# Tuning a nanobody against a sigma-70 region 2 domain-containing protein

The nanobody covers a helical surface where exposed tyrosine and phenylalanine rings sit among acidic side chains and a few basic ones. That surface belongs to an RNA polymerase sigma-70 region 2 domain-containing protein from Bacillota. All structures and effects here come from a prediction model, and real binding may differ.

Target sequence, possibly one domain of the protein: MPKTFPPSNYGISAQPALEKYFIQTGFYDLLPLALQLAEEQGFNQDEIIEAICKVNDKFDQYPPTKNRTAWFKTVFQEKLKEARGDILAFQAARKFRQCN

Starting nanobody: QVQLQESGGGLVQAGGSLRLSCTTSGFTNSVAVLSWFRQAPGEEREFVGAIRWIDGRTDYADSVEGRFTISRDNAKNTFYLQMNSLKTEDTAVYYCARSRGNFFRKYLPSAYDVWGQGTQVTVSS

This is the structural model for those sequences.
């Protein structure tokens, strides 16, 4: 098992949530690249987490046939933008419910 | 491939408690968002609460916060809705649902690609 894999049977680790997501989606080897891409455009942790979940969903349906790293770079950047849009829409919807 | 089945619905007096279960089959996506919705007659489906499977992060509708709790049992591929201090307003068909990792769209029924058949909860005065 990977050295960074959280304990399976004894409470939730204090391990950073971001690392856990990359391990569980199978993209832990690309975490440094993901952080670089996200930092360059100022994406936050919630956006990164949502993006890697979206990447995993696309991978399950349409896995790359060549060059996994290039595929990831393209897809992850697309999903960061989608994640930001989803978070903004969520915040707007919550604000609307509070005003009504 | 993925199927969801609710259980545990029934009739309960106001102030009582009830626990719903949602058992998954074919579930392999650890980043899923799982939720409970409810629908009273003549109303739209209403978000009740959600859990992000991988880290257990939860969120609840304002109307149930403090009274309802979602939990999970990874070994049984099951998650639960514990409903305490039930009110007549909680009467509805309760549905569980799965999203493929859209936690910030958790309030939207359109974010969910798999739904259970529903279980009736009736709270009498």
């Amino acid at each position: 098992m990977p050295k960074t894999f959280p304990p399976s049977n004894y409470g939730i680790s204090a391990q950073p949530a971001l690392e856990k997501y990359f391990i569980q989606t199978g993209f832990y080897d690309l975490l440094p690249l993901a952080l670089q891409l996200a930092e360059e455009q100022g994406f936050n942790q919630d956006e990164i987490i949502e993006a890697i979940c979206k990447v995993n969903d696309k991978f399950d349906q349409y896995p790359p046939t060549k060059n996994r790293t290039a595929w990831f770079k393209t897809v992850f950047q697309e999903k960061l933008k989608e994640a930001r849009g989803d978070i903004l829409a969520f915040q707007a919807a919550r604000k609307f419910r509070q005003c009504n | 491939q993925v199927q969801l089945q609710e259980s545990g619905g029934g009739l309960v007096q106001a102030g009582g408690s009830l626990r719903l279960s949602c058992t998954t089959s074919g579930f392999t996506n650890s980043v899923a968002v799982l939720s409970w919705f409810r629908q009273a007659p003549g109303e739209e489906r209403e978000f009740v609460g959600a859990i992000r499977w991988i880290d257990g992060r939860t969120d609840y509708a304002d109307s149930v916060e403090g009274r309802f709790t979602i939990s999970r049992d990874n070994a049984k591929n099951t998650f639960y809705l514990q409903m305490n201090s039930l009110k007549t307003e909680d009467t509805a068909v309760y549905y569980c649902a799965r999203s493929r990792g859209n936690f910030f769209r958790k309030y939207l029924p359109s974010a969910y690609d798999v739904w259970g058949q529903g279980t009736q909860v009736t709270v009498s005065s």

Numbering runs sequentially along each chain and follows no antibody scheme. Each step makes one nanobody mutation in the best design so far and is compared with that design.

## CDR3 and CDR1 along the target's acidic stretch

Step 1 is Arg100His in CDR3, where the arginine rests on target Asp57 and forms salt bridges with it and Asp60. Predicted affinity hardly moves, and arginine stays. Histidine still lies against Asp57 without the bridges, so a polar residue that keeps this packing may be enough.

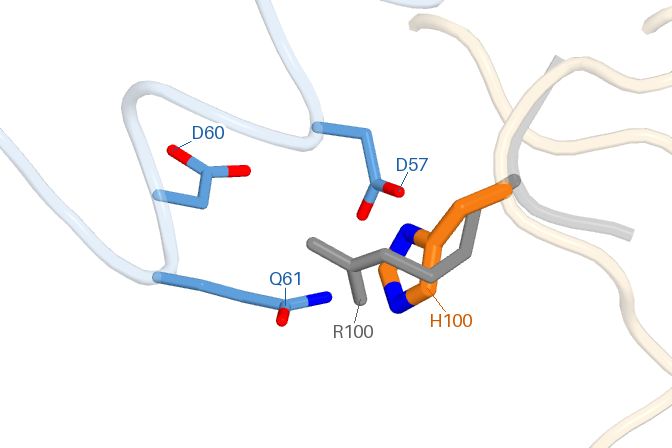
Arg100His near target Asp57, Asp60 and Gln61, with the old side chain gray, the new one orange and target residues blue. Throughout, dashed lines are the polar contacts of just the one model drawn; only those that persist from model to model count as bonds in the text.

In step 2, Asn29His replaces a CDR1 residue that hydrogen-bonds to target Asn56. Affinity is expected to stay about level, so asparagine remains. Histidine makes the same bond, which probably explains the tolerance, although binder Arg100 stops packing against target Asp57.

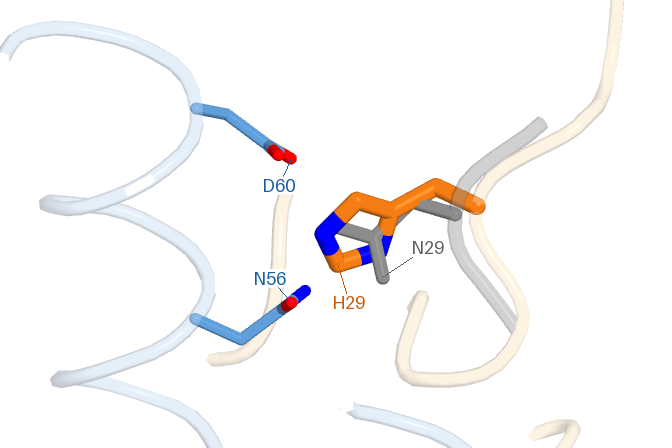
Asn29His beside target Asn56 and Asp60.

Step 3, Phe104Arg, changes a CDR3 ring nestled among target Asp46, Glu50, Asp86, Ile87 and Phe90. This is expected to reduce affinity sharply, and the model finds no reliable placement for the variant. Despite the surrounding acids, the site likely needs a nonpolar surface against Ile87 and Phe90.

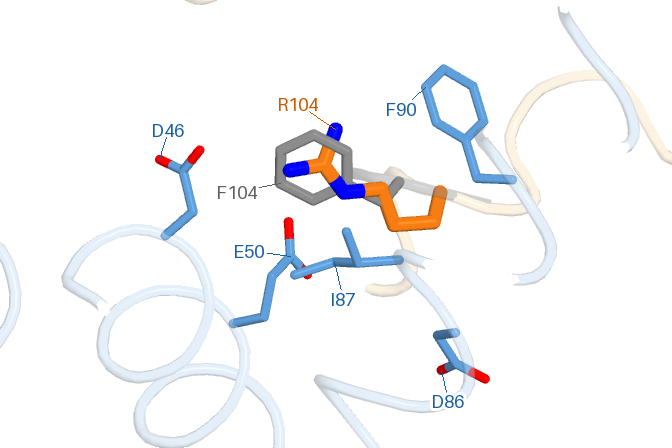
Phe104Arg among target Asp46, Glu50, Asp86, Ile87 and Phe90.

Step 4 tries Asn102Tyr, at a CDR3 residue hydrogen-bonded to target Lys54. The mutation is expected to reduce affinity. The resulting pose is too uncertain to read contacts from, but a large ring may crowd this part of the loop.

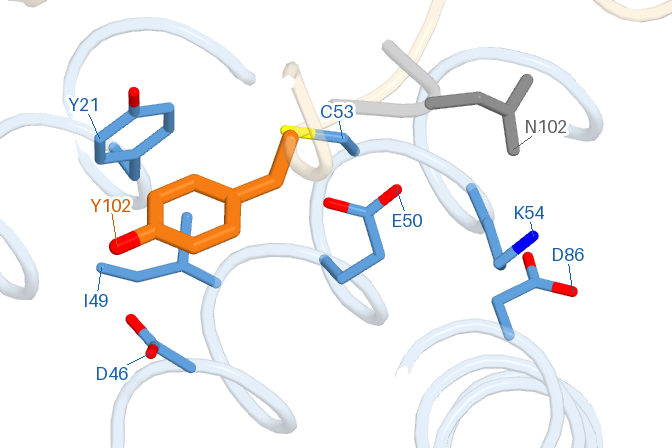
Asn102Tyr laid onto the earlier design's pose, near target Glu50, Cys53, Lys54 and Asp86.

## CDR2 against target Tyr21 and Asp46

Step 5 is Ile54Arg. The isoleucine lies across target Lys20, Tyr21 and Gln24, with a backbone hydrogen bond to Lys20. A large reduction in affinity is expected, and no dependable pose emerges. Arginine plausibly spoils a nonpolar contact while bringing positive charge close to the lysine.

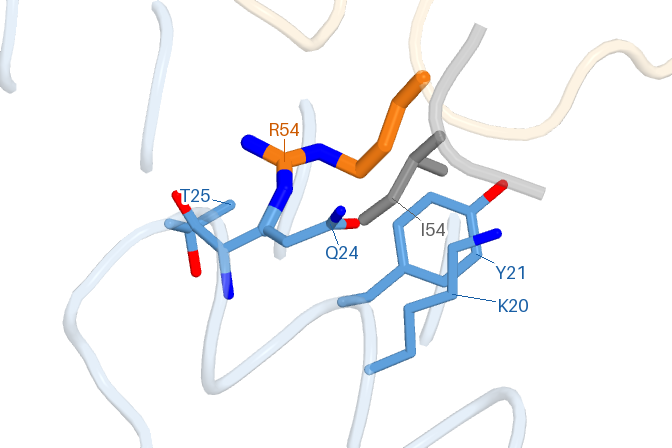
Ile54Arg with target Lys20, Tyr21, Gln24 and Thr25.

Arg57Lys, step 6, alters the binder's salt bridge to target Asp46. It is expected to leave affinity much as it is, and the starting design stays in place. Lysine holds no consistent contact with the target, suggesting that this bridge contributes little.

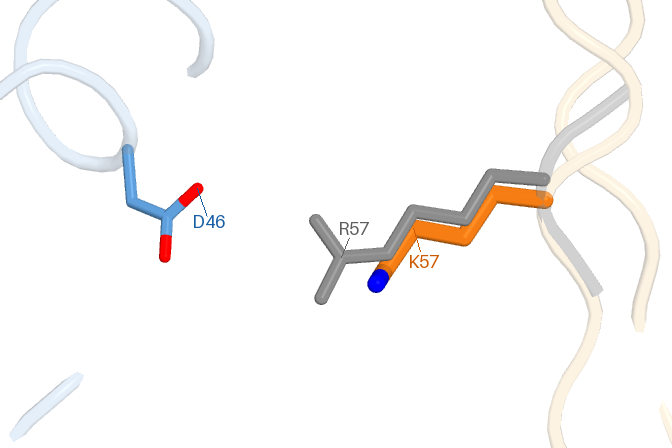
Arg57Lys near target Asp46.

Step 7 returns to the isoleucine over target Lys20, Tyr21 and Gln24 with Ile54Met. This is expected to enhance affinity and gives the new best design so far. Methionine touches the same residues and keeps the backbone bond, so the contacts alone do not explain the gain. Its flexible, unbranched chain may fit more comfortably while remaining nonpolar, unlike arginine.

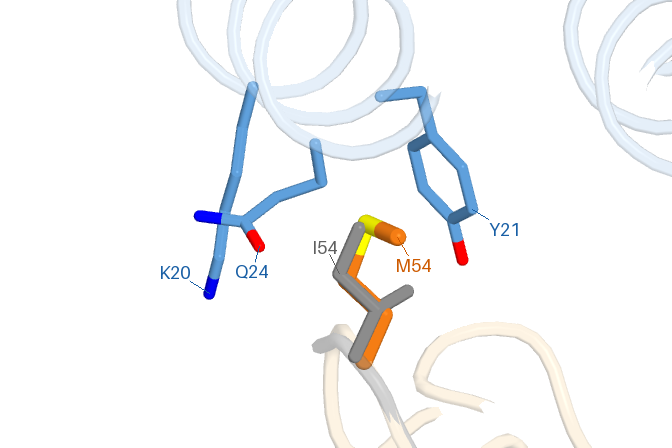
Ile54Met against target Lys20, Tyr21 and Gln24.

## Around target Glu50

With Met54 in place, step 8 makes Gly101Glu at a CDR3 glycine that only grazes target Glu50 and Cys53. The expected effect is reduced affinity. The glutamate ends up near target Asp57, making charge repulsion a likely cause. Elsewhere, binder Asn102 gains a hydrogen bond to target Asp86, while binder Tyr107 loses contact with target Ala93.

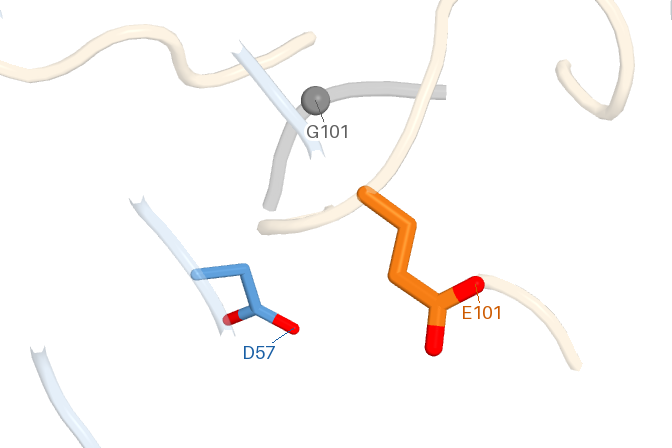
Gly101Glu next to target Asp57.

Step 9 is Arg52Trp in CDR2. In the best design so far, this arginine leans on target Tyr21, hydrogen-bonds to it and forms a salt bridge with target Glu50. Tryptophan is expected to reduce affinity greatly. The complex cannot be modelled with confidence, perhaps because a rigid, neutral ring cannot reproduce arginine's reach and polar contacts.

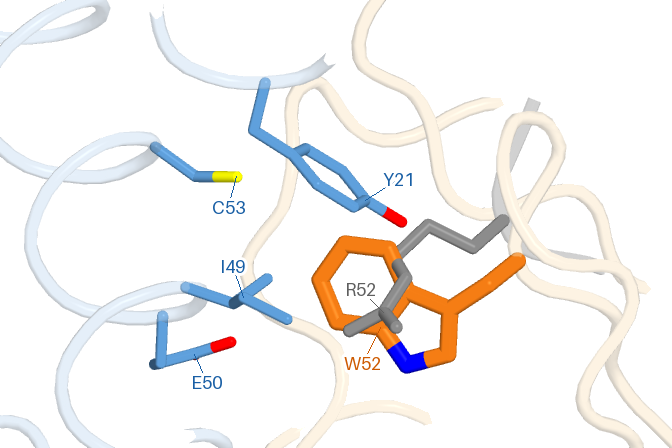
Arg52Trp with target Tyr21, Ile49, Glu50 and Cys53.

In step 10, Phe104Leu puts a smaller hydrophobic residue where the ring meets target Asp46, Glu50, Asp86, Ile87 and Phe90. Predicted affinity falls steeply, and the binding pose becomes uncertain. Taken with the arginine variant, this suggests that the site needs the ring's size and flat shape as well as its nonpolar character.

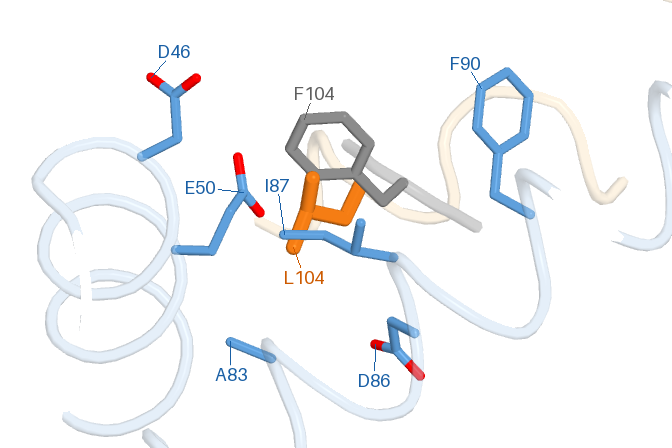
Phe104Leu among target Asp46, Glu50, Ala83, Asp86, Ile87 and Phe90.

## CDR1 and CDR2 beside target Gln24 and Tyr21

Step 11 is Ser30Gly in CDR1. The serine hydrogen-bonds to target Gln24 in the starting design but by now only brushes it. Removing the side chain is expected to enhance affinity, so Gly30 is carried forward with Met54. Glycine makes similarly faint contact, leaving the gain unexplained, though extra backbone freedom could help the loop settle.

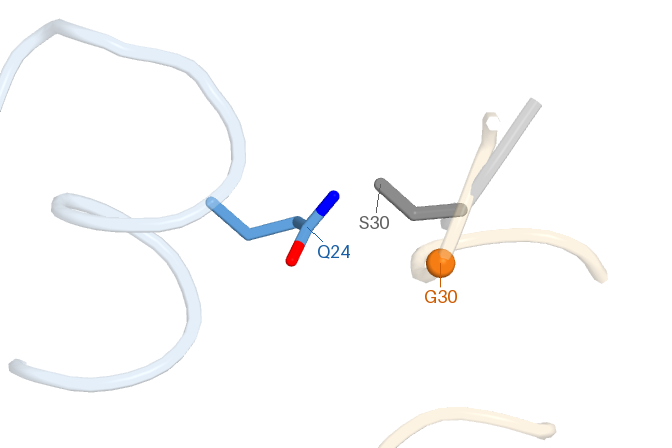
Ser30Gly beside target Gln24.

Step 12, Asp55Phe, replaces a CDR2 aspartate that at this stage has only slight contact with target Tyr21. The swap is expected to reduce affinity. The ring does pack against target Lys20 and Tyr21, but binder Arg52 loses its hydrogen bond to Tyr21 and binder Met54 its packing on Lys20. The cost to these neighbors seems to outweigh the added contact.

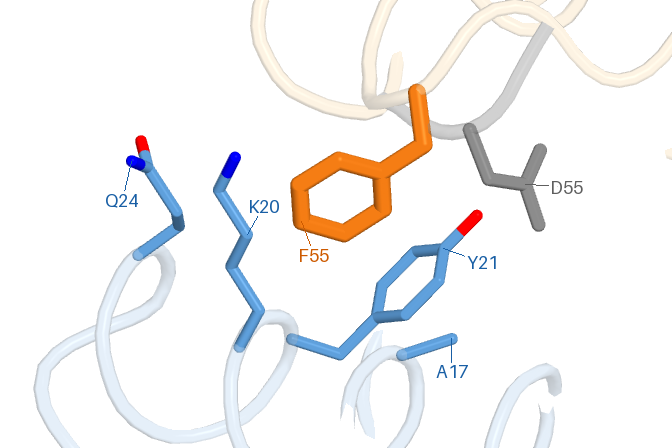
Asp55Phe with target Ala17, Lys20, Tyr21 and Gln24.

## CDR3 near target Asp86, Phe90 and Lys54

Step 13 introduces Arg105Gln where the arginine lies against target Asp86. Lower affinity is predicted. Glutamine keeps that contact and binder Phe104 gains a backbone hydrogen bond to target Glu50, but binder Arg52 loses its bridge to Glu50 and binder Tyr107 leaves target Ala93. Positive charge may matter beside Asp86 even without a direct salt bridge.

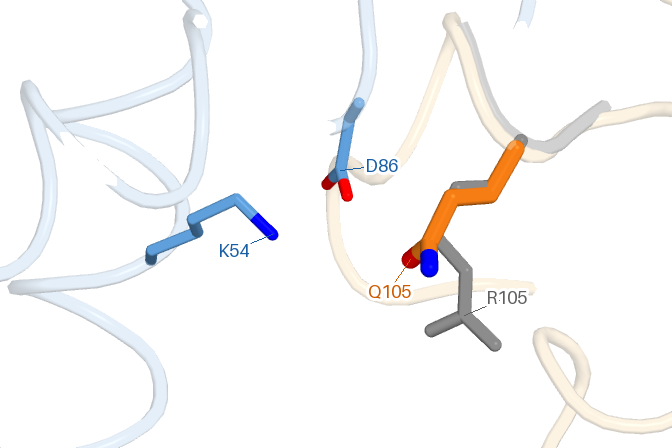
Arg105Gln near target Lys54 and Asp86.

Tyr107Pro, step 14, replaces a ring resting on target Phe90 and Ala93. It is expected to reduce affinity severely, with no trustworthy pose to inspect. Proline removes the aromatic surface and restricts the backbone, and either could be responsible.

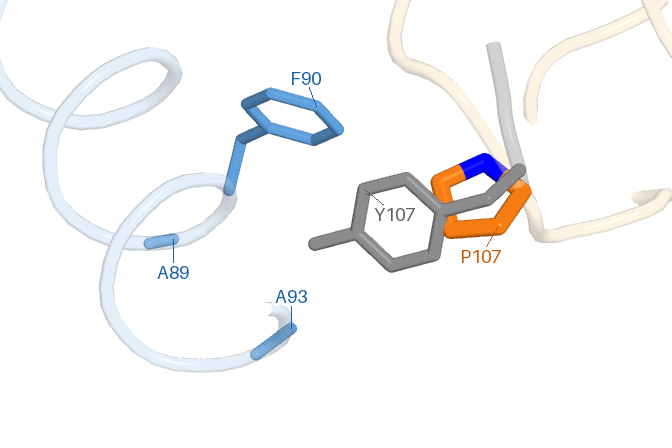
Tyr107Pro laid onto the earlier design's pose, beside target Ala89, Phe90 and Ala93.

Step 15 makes Asn102Ser, shortening the residue that hydrogen-bonds to target Lys54. Enhanced affinity is expected, and Ser102 joins Gly30 and Met54 in the best design so far. Serine gives up that bond and just skims target Glu50. Binder Phe104 gains a backbone hydrogen bond to Glu50, while binder Arg52 loses its bridge there. Those same shifts accompany Arg105Gln, so they cannot explain the result alone. Given the tyrosine variant, a small residue may simply fit better.

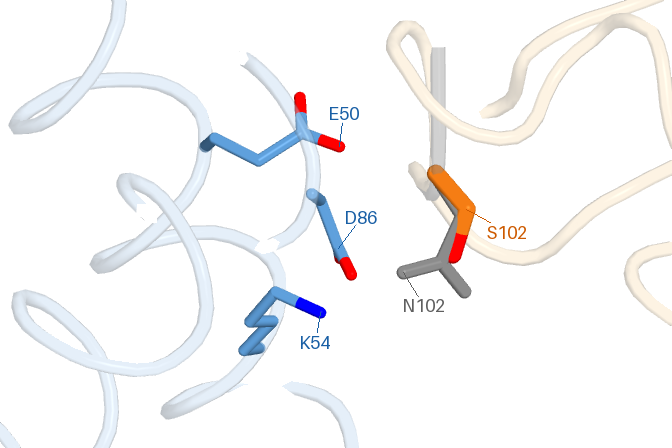
Asn102Ser with target Glu50, Lys54 and Asp86.

Step 16 revisits the arginine against target Asp86 with Arg105Tyr. This is expected to reduce affinity by a wide margin. Tyrosine packs against Asp86 and even hydrogen-bonds to it, but the backbone bond between binder Phe104 and target Glu50 disappears. Both neutral replacements fare worse, which points to a preference for positive charge.

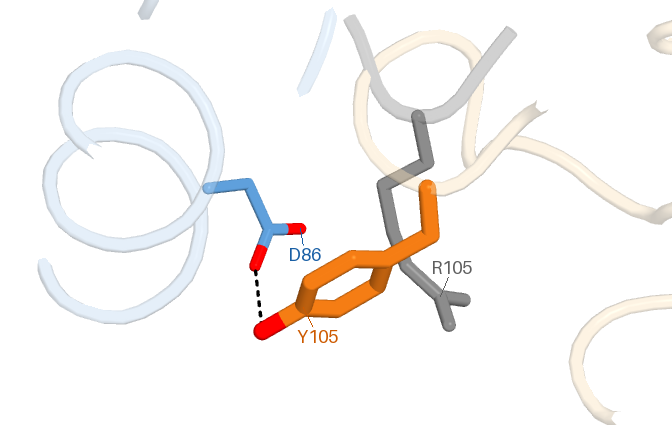
Arg105Tyr against target Asp86.

## The patches at target Asp57 and Tyr21

In step 17, Arg100Ile replaces an arginine that now both packs against and forms salt bridges with target Asp57 and Asp60. A major loss of affinity is predicted. Isoleucine scarcely reaches Asp57. Since histidine is tolerated without the bridges, albeit in the starting design, the likelier problem is lost packing and a branched, nonpolar group facing acids.

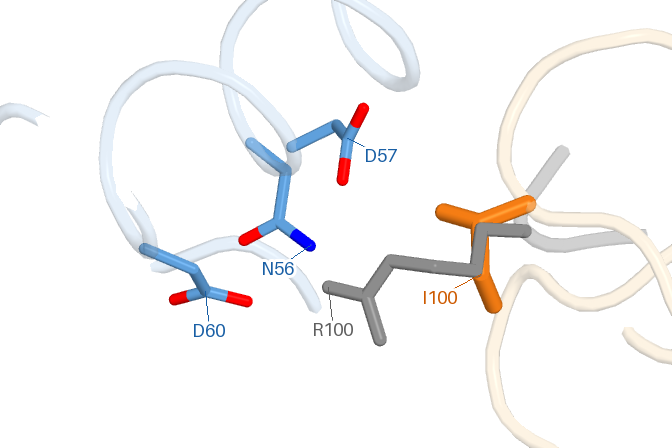
Arg100Ile near target Asn56, Asp57 and Asp60.

Step 18 is Asp55Met, at an aspartate that now sits against target Tyr21 and hydrogen-bonds to it. Methionine is expected to reduce affinity. It spreads over target Ala17, Lys20 and Tyr21, binder Met54 gains a backbone bond to Tyr21, and binder Arg52 regains its bridge to target Glu50. However, the hydrogen bonds from binder Asp55 and Arg52 to Tyr21 are gone, and they may be worth more.

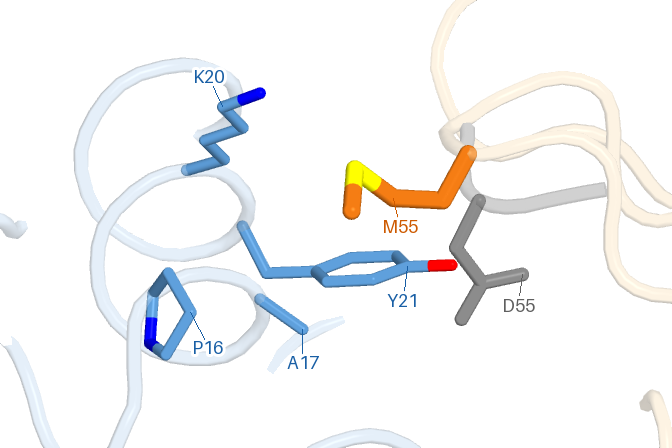
Asp55Met with target Pro16, Ala17, Lys20 and Tyr21.

Step 19, Asp55Tyr, changes the same hydrogen-bonding partner of target Tyr21. The expected reduction in affinity is large. Tyrosine contacts target Ala17 and Tyr21, binder Val31 reaches target Thr25, and binder Arg52 engages target Glu50 and Cys53. As with the other bulky replacements, Arg52 loses its bond to Tyr21, a plausible common cause. Binder Phe104 and Tyr107 also lose contact with target Asp46 and Ala93, respectively, which may explain the heavier penalty.

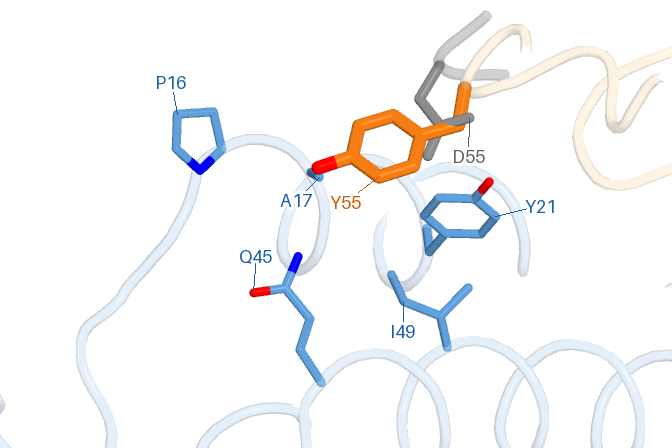
Asp55Tyr with target Pro16, Ala17, Tyr21, Gln45 and Ile49.

## The whole interface

The best design overall carries Ser30Gly + Ile54Met + Asn102Ser, a combination expected to enhance affinity greatly over the start.

Its sequence: QVQLQESGGGLVQAGGSLRLSCTTSGFTNGVAVLSWFRQAPGEEREFVGAIRWMDGRTDYADSVEGRFTISRDNAKNTFYLQMNSLKTEDTAVYYCARSRGSFFRKYLPSAYDVWGQGTQVTVSS

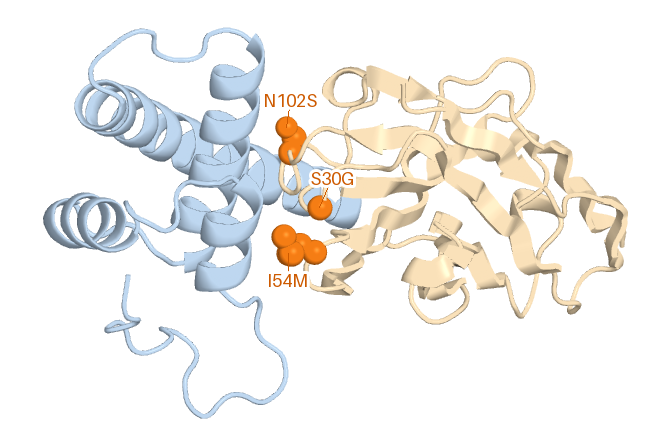
The final complex, with the target pale blue, the binder pale orange and the side chains that differ from the start as orange spheres.

The predictions favor a binder that covers both target rings, Phe90 and Tyr21. At Phe90, that means phenylalanine at binder position 104, supported by tyrosine at 107. At Tyr21, it means a flexible, nonpolar methionine at 54, with binder Arg52 and Asp55 supplying hydrogen bonds. Facing the target's acids, the preferred residues are arginine at 105 and arginine, or possibly histidine, at 100. Small residues do best at binder positions 30, 101 and 102, while 29 and 57 tolerate the replacements tried.

The same predictions argue against bulk at binder positions 55 and 102, negative charge at 101, tryptophan at 52, arginine at 54, isoleucine at 100, and removing the ring at 104 or 107. They also favor checking the neighbors of any mutation, because an added contact on this surface often comes at the expense of an existing one.